User: The target is heme oxygenase (staphylobilin-producing): MFAIMRSITVTEGNSHQVVERFNQADILEEQPGFVDLNIMVKQTRKGEEEVVLLFRWESEEAWKNWEKSDDHVQGHRQKAGQPKPEYVVDSTNAKYDIKAIKTGTSNITKS

The starting nanobody is: DVQLVESGGGLVQPGGSLRLSCAASGFTLSDYNMSWFRQAPGKEREFIGAIMKIGGITYYADSEKGRFTISRDNSKNTLYLQMNSLRPEDTAVYYCAADNGMSSNLDPWYDYWGQGTLVTVSS

The predicted pose of the binder on its target:
Amino acid sequence: MFAIMRSITVTEGNSHQVVERFNQADILEEQPGFVDLNIMVKQTRKGEEEVVLLFRWESEEAWKNWEKSDDHVQGHRQKAGQPKPEYVVDSTNAKYDIKAIKTGTSNITKS
Amino acid sequence: DVQLVESGGGLVQPGGSLRLSCAASGFTLSDYNMSWFRQAPGKEREFIGAIMKIGGITYYADSEKGRFTISRDNSKNTLYLQMNSLRPEDTAVYYCAADNGMSSNLDPWYDYWGQGTLVTVSS
Repeated sequence: MFAIMRSITVTEGNSHQVVERFNQADILEEQPGFVDLNIMVKQTRKGEEEVVLLFRWESEEAWKNWEKSDDHVQGHRQKAGQPKPEYVVDSTNAKYDIKAIKTGTSNITKS
Repeated sequence: DVQLVESGGGLVQPGGSLRLSCAASGFTLSDYNMSWFRQAPGKEREFIGAIMKIGGITYYADSEKGRFTISRDNSKNTLYLQMNSLRPEDTAVYYCAADNGMSSNLDPWYDYWGQGTLVTVSS
């Protein structure tokens, strides 16, 4: 299993704008091998806020097929030249190989 | 440190050709979608085209008339813009930009920008 972690740092009070943007319906969700997206806000009191987007794929190959797909390329084309939102301070990306998944056992047998 | 450095700009006559380079350091260029932009004096920054990180797919702005070609050389960690049949209206500062993100079509911005190289097309 393969993951991409996107970390987005925003000015105070603006993490909801990132959450709302990524919580929209996206053709990504229909792609072969897409598993899920977790949209997480770092717990902080004051100052800059951080949103982490964790994209999970069944394999790196599935992710590469999405990246080169017409759906992705056309999406990139539609956004080309869009300015970075003023509330975005910084962002990073990292790729991960998921080597193990440990699943809670107390909830698996529930119906 | 991450850096994008454009070079190859200069003065060229109308009808001439020029190849711009964008050298990447501090990251592997082929891990990113790479784009070219330009900004003429007093105008908004204009998208020219991009080369996608997976599959090497290129596409260009609808206003582009087929005079420009984007390529890259991964062994040199360098992006290129070949410009042919140059016109005075092509006078601008040319920028390269990198995005790893378009992780979804909801991810709208570029991670790195170069400082620009000036191209002047004059008779």

Advisor: Every structure and effect described here is a computed prediction, not a measurement.

User: With the starting nanobody as the reference and each chain numbered sequentially, does a design with arginine in place of Ser35 and serine in place of Asn105 outperform it?

Advisor: No, it is predicted to underperform badly. In the reference, Ser35 only grazes the target's His76, while Asn105 rests against target Trp66 and Gly75 and hydrogen-bonds to the Asp71 backbone. The new design cannot be placed reliably on the target, so contacts cannot show which edit matters.

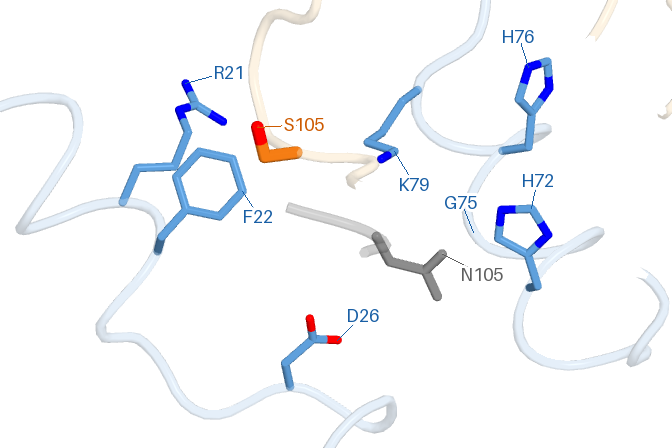
Serine in place of Asn105 is overlaid on the earlier pose near target His72 and Gly75, with the old side chain gray, the new one orange and target residues blue. Only one of the repeated predictions is pictured each time, with dashes for its possible hydrogen bonds; the description keeps to bonds found in a majority of the models.

User: What affinity change is expected with phenylalanine in place of Tyr59 and aspartate in place of Tyr110?

Advisor: A large decrease. Tyr59 lies against target Val73, His76 and Arg77 and hydrogen-bonds to the latter two, while Tyr110 only brushes the target. Phenylalanine lacks the hydroxyl for those bonds, which may contribute, but the new binding arrangement is too uncertain to tell.

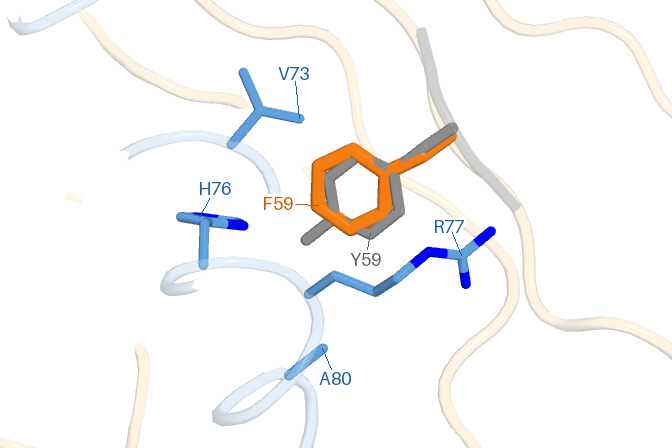
Phenylalanine in place of Tyr59 is overlaid on the earlier pose beside target His76 and Arg77.

User: What's the verdict on glycine in place of Ser103 and asparagine in place of Pro108?

Advisor: Favourable: predicted binding improves, and this design becomes the reference. In CDR3, position 103 trades packing on target Phe55 for a backbone hydrogen bond to Glu67. Pro108 leans on target Arg21 and Lys79, whereas asparagine keeps the Lys79 contact and hydrogen-bonds to Arg21 and Gln82. A more flexible loop may reach these polar partners more easily.

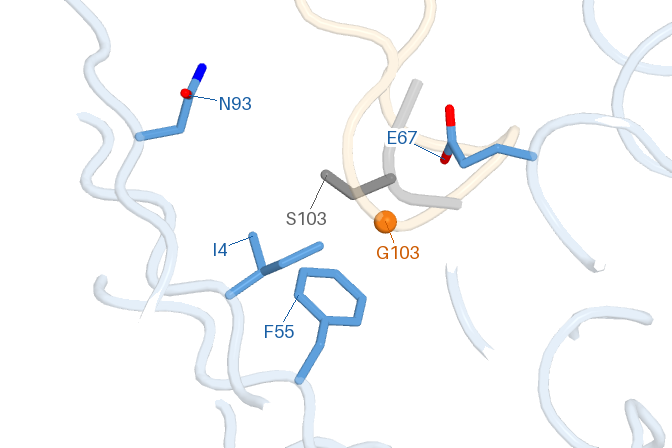
Glycine in place of Ser103 is shown near target Phe55 and Glu67.

User: How does a design with tryptophan in place of Tyr59 and serine in place of Asp99 bind?

Advisor: It is predicted to bind more weakly than the reference. Tryptophan still covers target Val73, His76 and Arg77 but makes none of tyrosine's hydrogen bonds. The shorter Ser99 loses aspartate's bond to target His76, so both edits remove polar contacts from the same histidine.

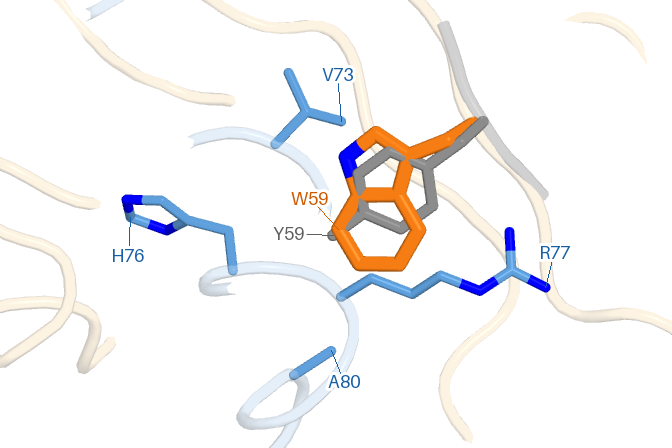
Tryptophan in place of Tyr59 is shown with target Val73, His76 and Arg77.

User: With serine in place of Gly103 and leucine in place of Asn105, how does the binder compare?

Advisor: It is expected to bind comparably, so the reference stays. Ser103 keeps the backbone bond to target Glu67, adds packing on Leu28 and Phe55, and bonds to Trp57 and Trp66. Leu105 exchanges asparagine's bond to target Asp71 for a backbone bond to Lys79. The added contacts bring no evident net benefit.

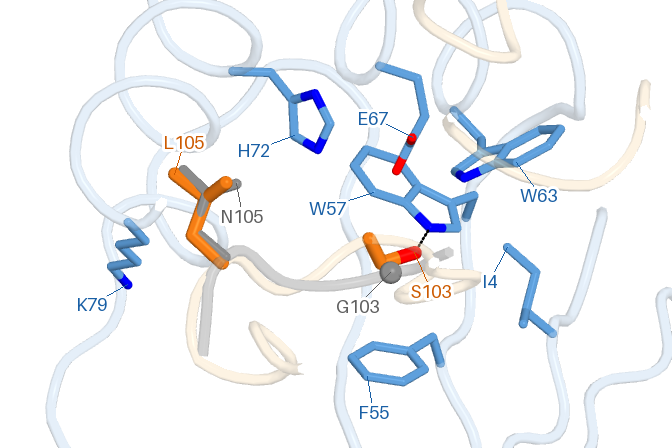
Serine in place of Gly103 and leucine in place of Asn105 appear with target Phe55, Trp57 and His72.

User: Does serine in place of Met102, together with leucine in place of Asn105, outperform the reference?

Advisor: Yes, it is predicted to, and both edits carry forward. Met102 touches target Ile4, Trp63, Asn93 and Lys95, while the smaller serine sits against Phe55. Leu105 loses the bond to target Asp71 but retains Trp66, His72 and Gly75, a surface that plausibly suits a nonpolar side chain. Leucine also appears in the previous design, so the edit accompanying it seems to matter.

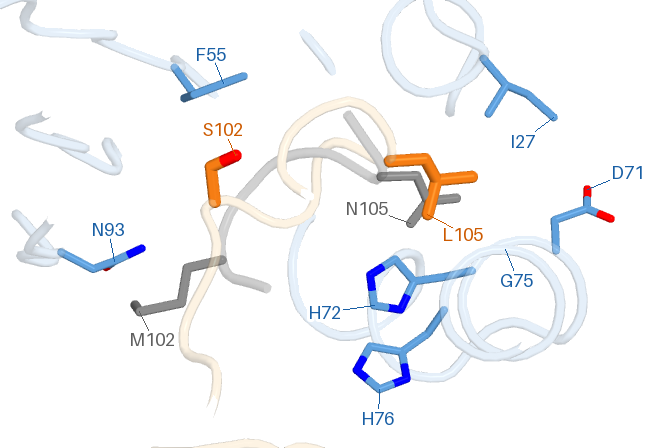
Serine in place of Met102 and leucine in place of Asn105 appear with target Phe55, His72 and Gly75.

User: What is the expected affinity change for phenylalanine in place of Met52 and proline in place of Asn108?

Advisor: A decrease. In CDR2, Phe52 extends methionine's contact with target His76 to His72 and Val73. Proline still touches target Arg21, but gives up asparagine's hydrogen bond there and its packing on Lys79 and Gln82. Those losses may outweigh the ring's wider reach.

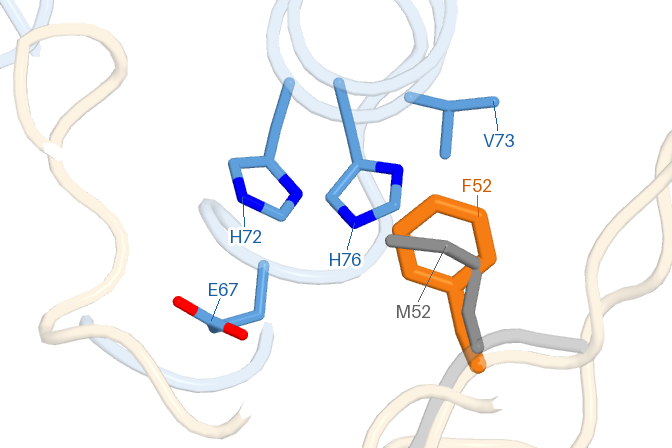
Phenylalanine in place of Met52 is shown beside target His72, Val73 and His76.

User: What's the verdict on glycine in place of Tyr59 and threonine in place of Asp107?

Advisor: Unfavourable, with much weaker predicted binding. Glycine removes the ring and hydrogen bonds that engage target His76 and Arg77. Thr107 still hydrogen-bonds to target Arg6 but, being neutral, cannot keep aspartate's salt bridge. Either loss could be costly.

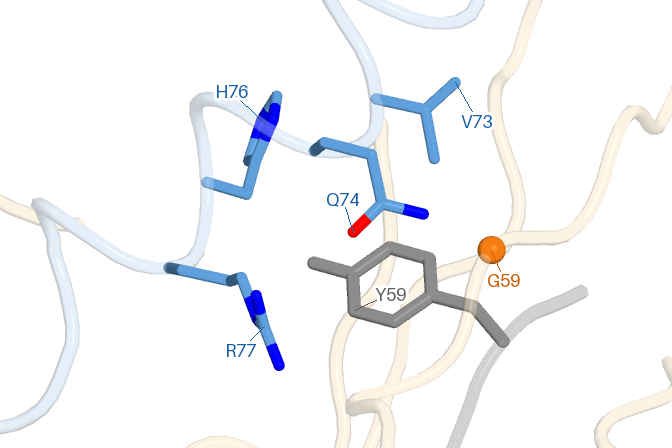
Glycine in place of Tyr59 is shown near target Val73, His76 and Arg77.

User: Describe binding with proline in place of Gly101 and threonine in place of Ser102.

Advisor: This design is predicted to bind more tightly, and becomes the reference. Pro101 replaces glycine's backbone bond to target Asn93 with packing against Arg6 and Asn93. Thr102 keeps the contact with target Phe55, reaches Arg6 and forms a backbone bond to Trp63. The modest extra bulk may fill space around that arginine, and proline may steady the loop.

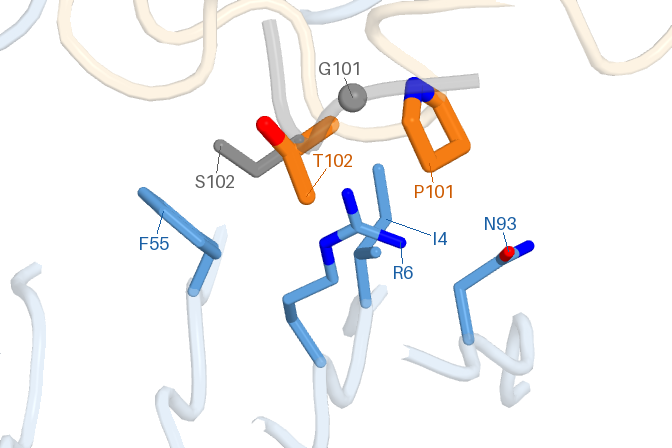
Proline in place of Gly101 and threonine in place of Ser102 appear with target Arg6, Phe55 and Asn93.

User: With threonine in place of Asp99 and histidine in place of Trp109, how does the binder compare?

Advisor: It is predicted to bind far worse. In the reference, Asp99 bonds to target His76, and Trp109 spreads across target Ile8, Arg21, Phe22, Lys84, Pro85 and Val88. A smaller, more polar histidine probably covers this largely hydrophobic patch poorly, though no dependable pose emerges to check that.

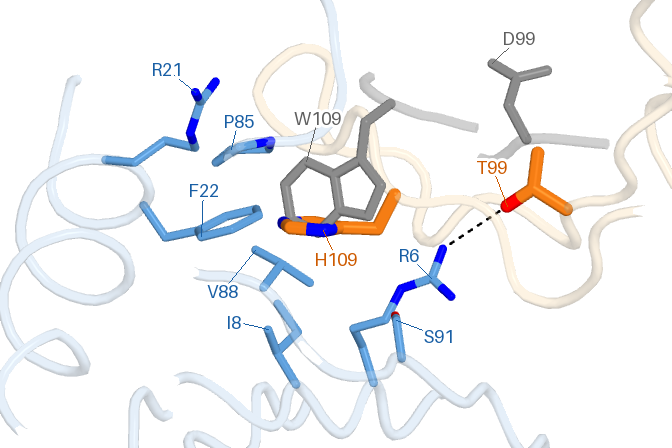
Histidine in place of Trp109 and threonine in place of Asp99 appear with target Ile8, Phe22 and Val88.

User: Does a design with tyrosine in place of both Ala50 and Leu105 outperform the reference?

Advisor: No, its predicted binding falls far short. Ala50 hardly reaches target His76, while tyrosine packs on it and Val73. Tyr105 keeps target Trp66 but leaves His72 and Gly75 for Asp26, Ile27 and Asp71. Meanwhile CDR1 loses its polar links to target His76, Asn93 and Lys95, suggesting that the added bulk shifts the binder.

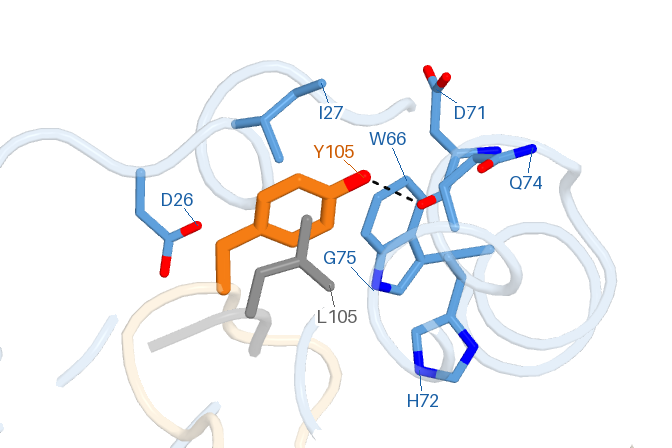
Tyrosine in place of Leu105 is shown among target Asp26, Ile27, Trp66 and Asp71.

User: What affinity change is expected with aspartate in place of Tyr59 and serine in place of Tyr110?

Advisor: None to speak of, and the reference stays. Asp59 loses tyrosine's bond to target His76 but forms a salt bridge with Arg77, which may compensate. Ser110 swaps tyrosine's contacts with target Gly81 for a backbone-to-backbone bond with Gln82. Neither ring appears indispensable in this combination.

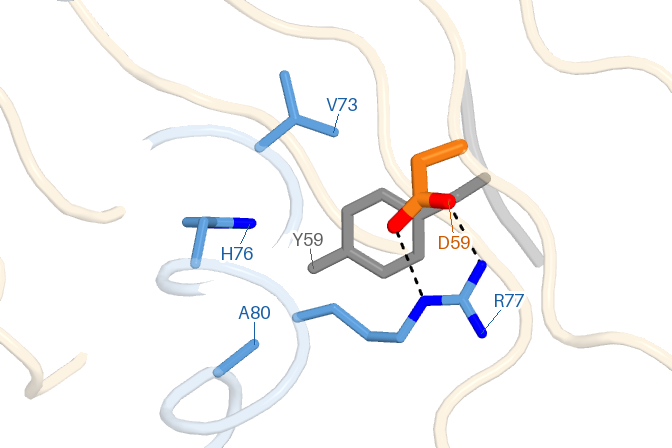
Aspartate in place of Tyr59 is shown beside target Val73 and Arg77.

User: What's the verdict on leucine in place of Ile57 and phenylalanine in place of Leu106?

Advisor: Unfavourable, with far weaker modelled binding. Leu57 keeps isoleucine's contact with target Val73 but loses Lys68. Phe106 retains target Phe22, Gln24 and Asp26 and adds packing on Arg21 and Ala25. These local changes hardly explain so large a drop, though the same CDR1 polar links disappear again.

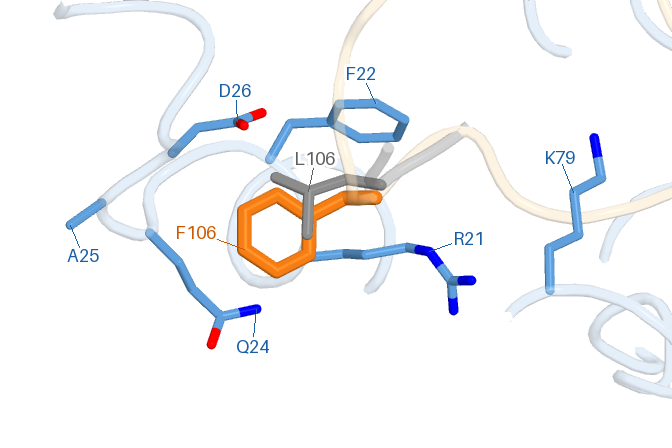
Phenylalanine in place of Leu106 is shown with target Phe22, Gln24 and Asp26.

User: How does a design with leucine in place of Asp99 and tryptophan in place of Tyr110 bind?

Advisor: It is predicted to bind much more weakly than the reference. Leucine cannot make aspartate's hydrogen bond and scarcely meets target His76. Trp110 moves off target Gly81 to pack on His76 and bond to the Ala80 backbone. Replacing the histidine's polar partner with hydrophobic bulk may be harmful, and CDR1 also loses contacts.

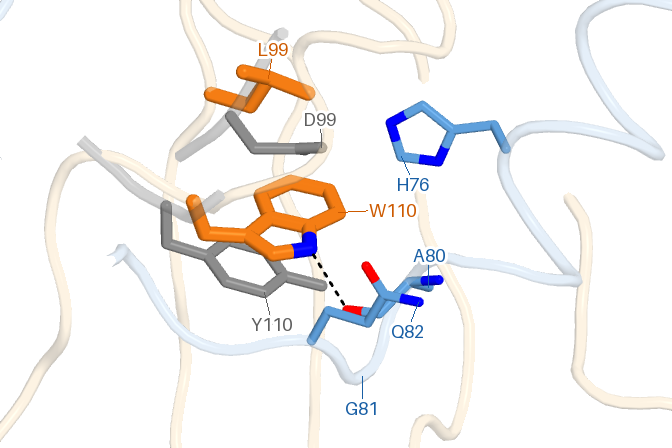
Leucine in place of Asp99 and tryptophan in place of Tyr110 appear with target His76, Ala80 and Gly81.

User: With aspartate in place of Tyr32 and phenylalanine in place of Tyr59, how does the binder compare?

Advisor: It is expected to bind far worse. Asp32 loses tyrosine's hydrogen bond to target Asn93, and neighbouring Asp31 loses its salt bridge to target Lys95. Phe59 preserves packing on target His76 and Arg77 but not the bond to His76. The lost polar contacts are a plausible cause, with neither edit isolated.

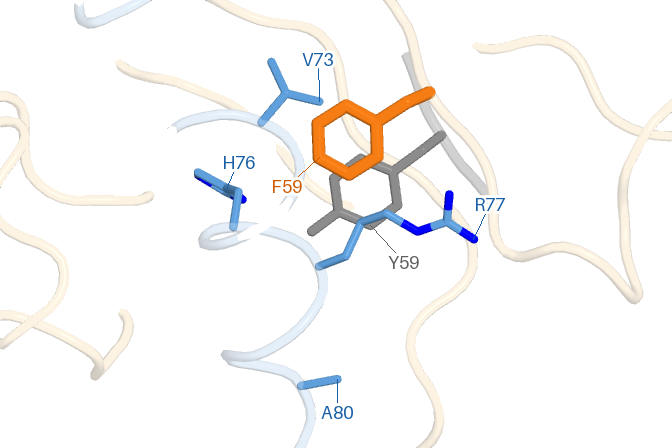
Phenylalanine in place of Tyr59 is shown with target Val73, His76 and Arg77.

User: Does valine in place of Asn33, with tyrosine in place of Asn108, outperform the reference?

Advisor: No, they are predicted to perform alike, so neither edit is kept. Val33 still touches target His76, without asparagine's hydrogen bond. Tyr108 preserves the bond to target Arg21 and the packing on Lys79 and Gln82, which may explain why little changes.

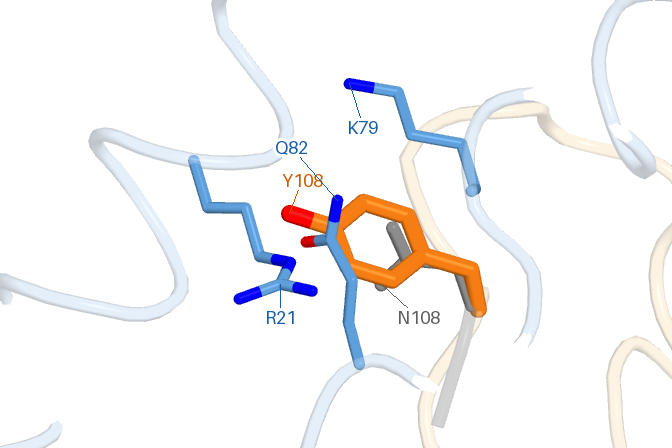
Tyrosine in place of Asn108 is shown beside target Arg21, Lys79 and Gln82.

User: Which design is best overall, and what does this target want from a binder?

Advisor: The best carries Pro101, Thr102, Gly103, Leu105 and Asn108, all in CDR3, and is predicted to bind far better than the start, with a confidently modelled interface.

Its sequence is: DVQLVESGGGLVQPGGSLRLSCAASGFTLSDYNMSWFRQAPGKEREFIGAIMKIGGITYYADSEKGRFTISRDNSKNTLYLQMNSLRPEDTAVYYCAADNPTGSLLDNWYDYWGQGTLVTVSS

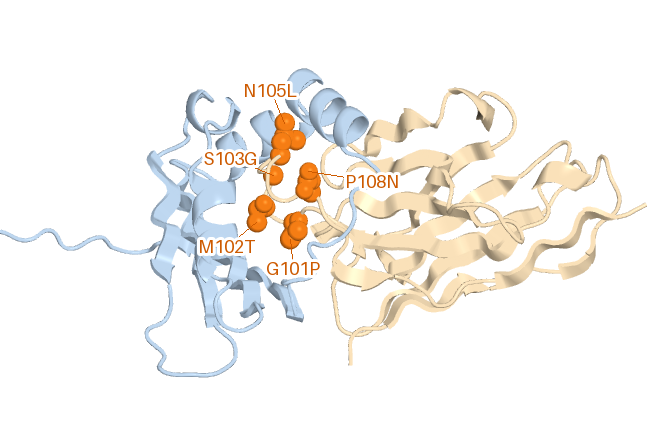
The final complex shows the target in pale blue and the binder in pale orange, with side chains that differ from the start as orange spheres.

Because the edits come in pairs, preferences at single positions are inferences. The predictions favour compact residues at binder positions 101 to 103, near target Arg6, Phe55 and Glu67, and leucine at 105 against target Trp66, His72 and Gly75. They also favour aspartate at 107 opposite target Arg6, a hydrogen-bonding side chain at 108 for target Arg21, and tryptophan at 109 on the hydrophobic patch around target Phe22.

At target His76 and Arg77, they favour polar partners: binder Asp99, and tyrosine at 59, with aspartate tolerated there alongside Ser110. Binder Asp31 and Tyr32 appear worth keeping for their links to target Lys95 and Asn93.

The predictions disfavour designs that strip position 59 or 99 of its polar contacts, or that introduce bulky aromatics at 50, 52, 105 or 106. Extra packing seems a poor exchange when it costs the interface its existing hydrogen bonds and salt bridges.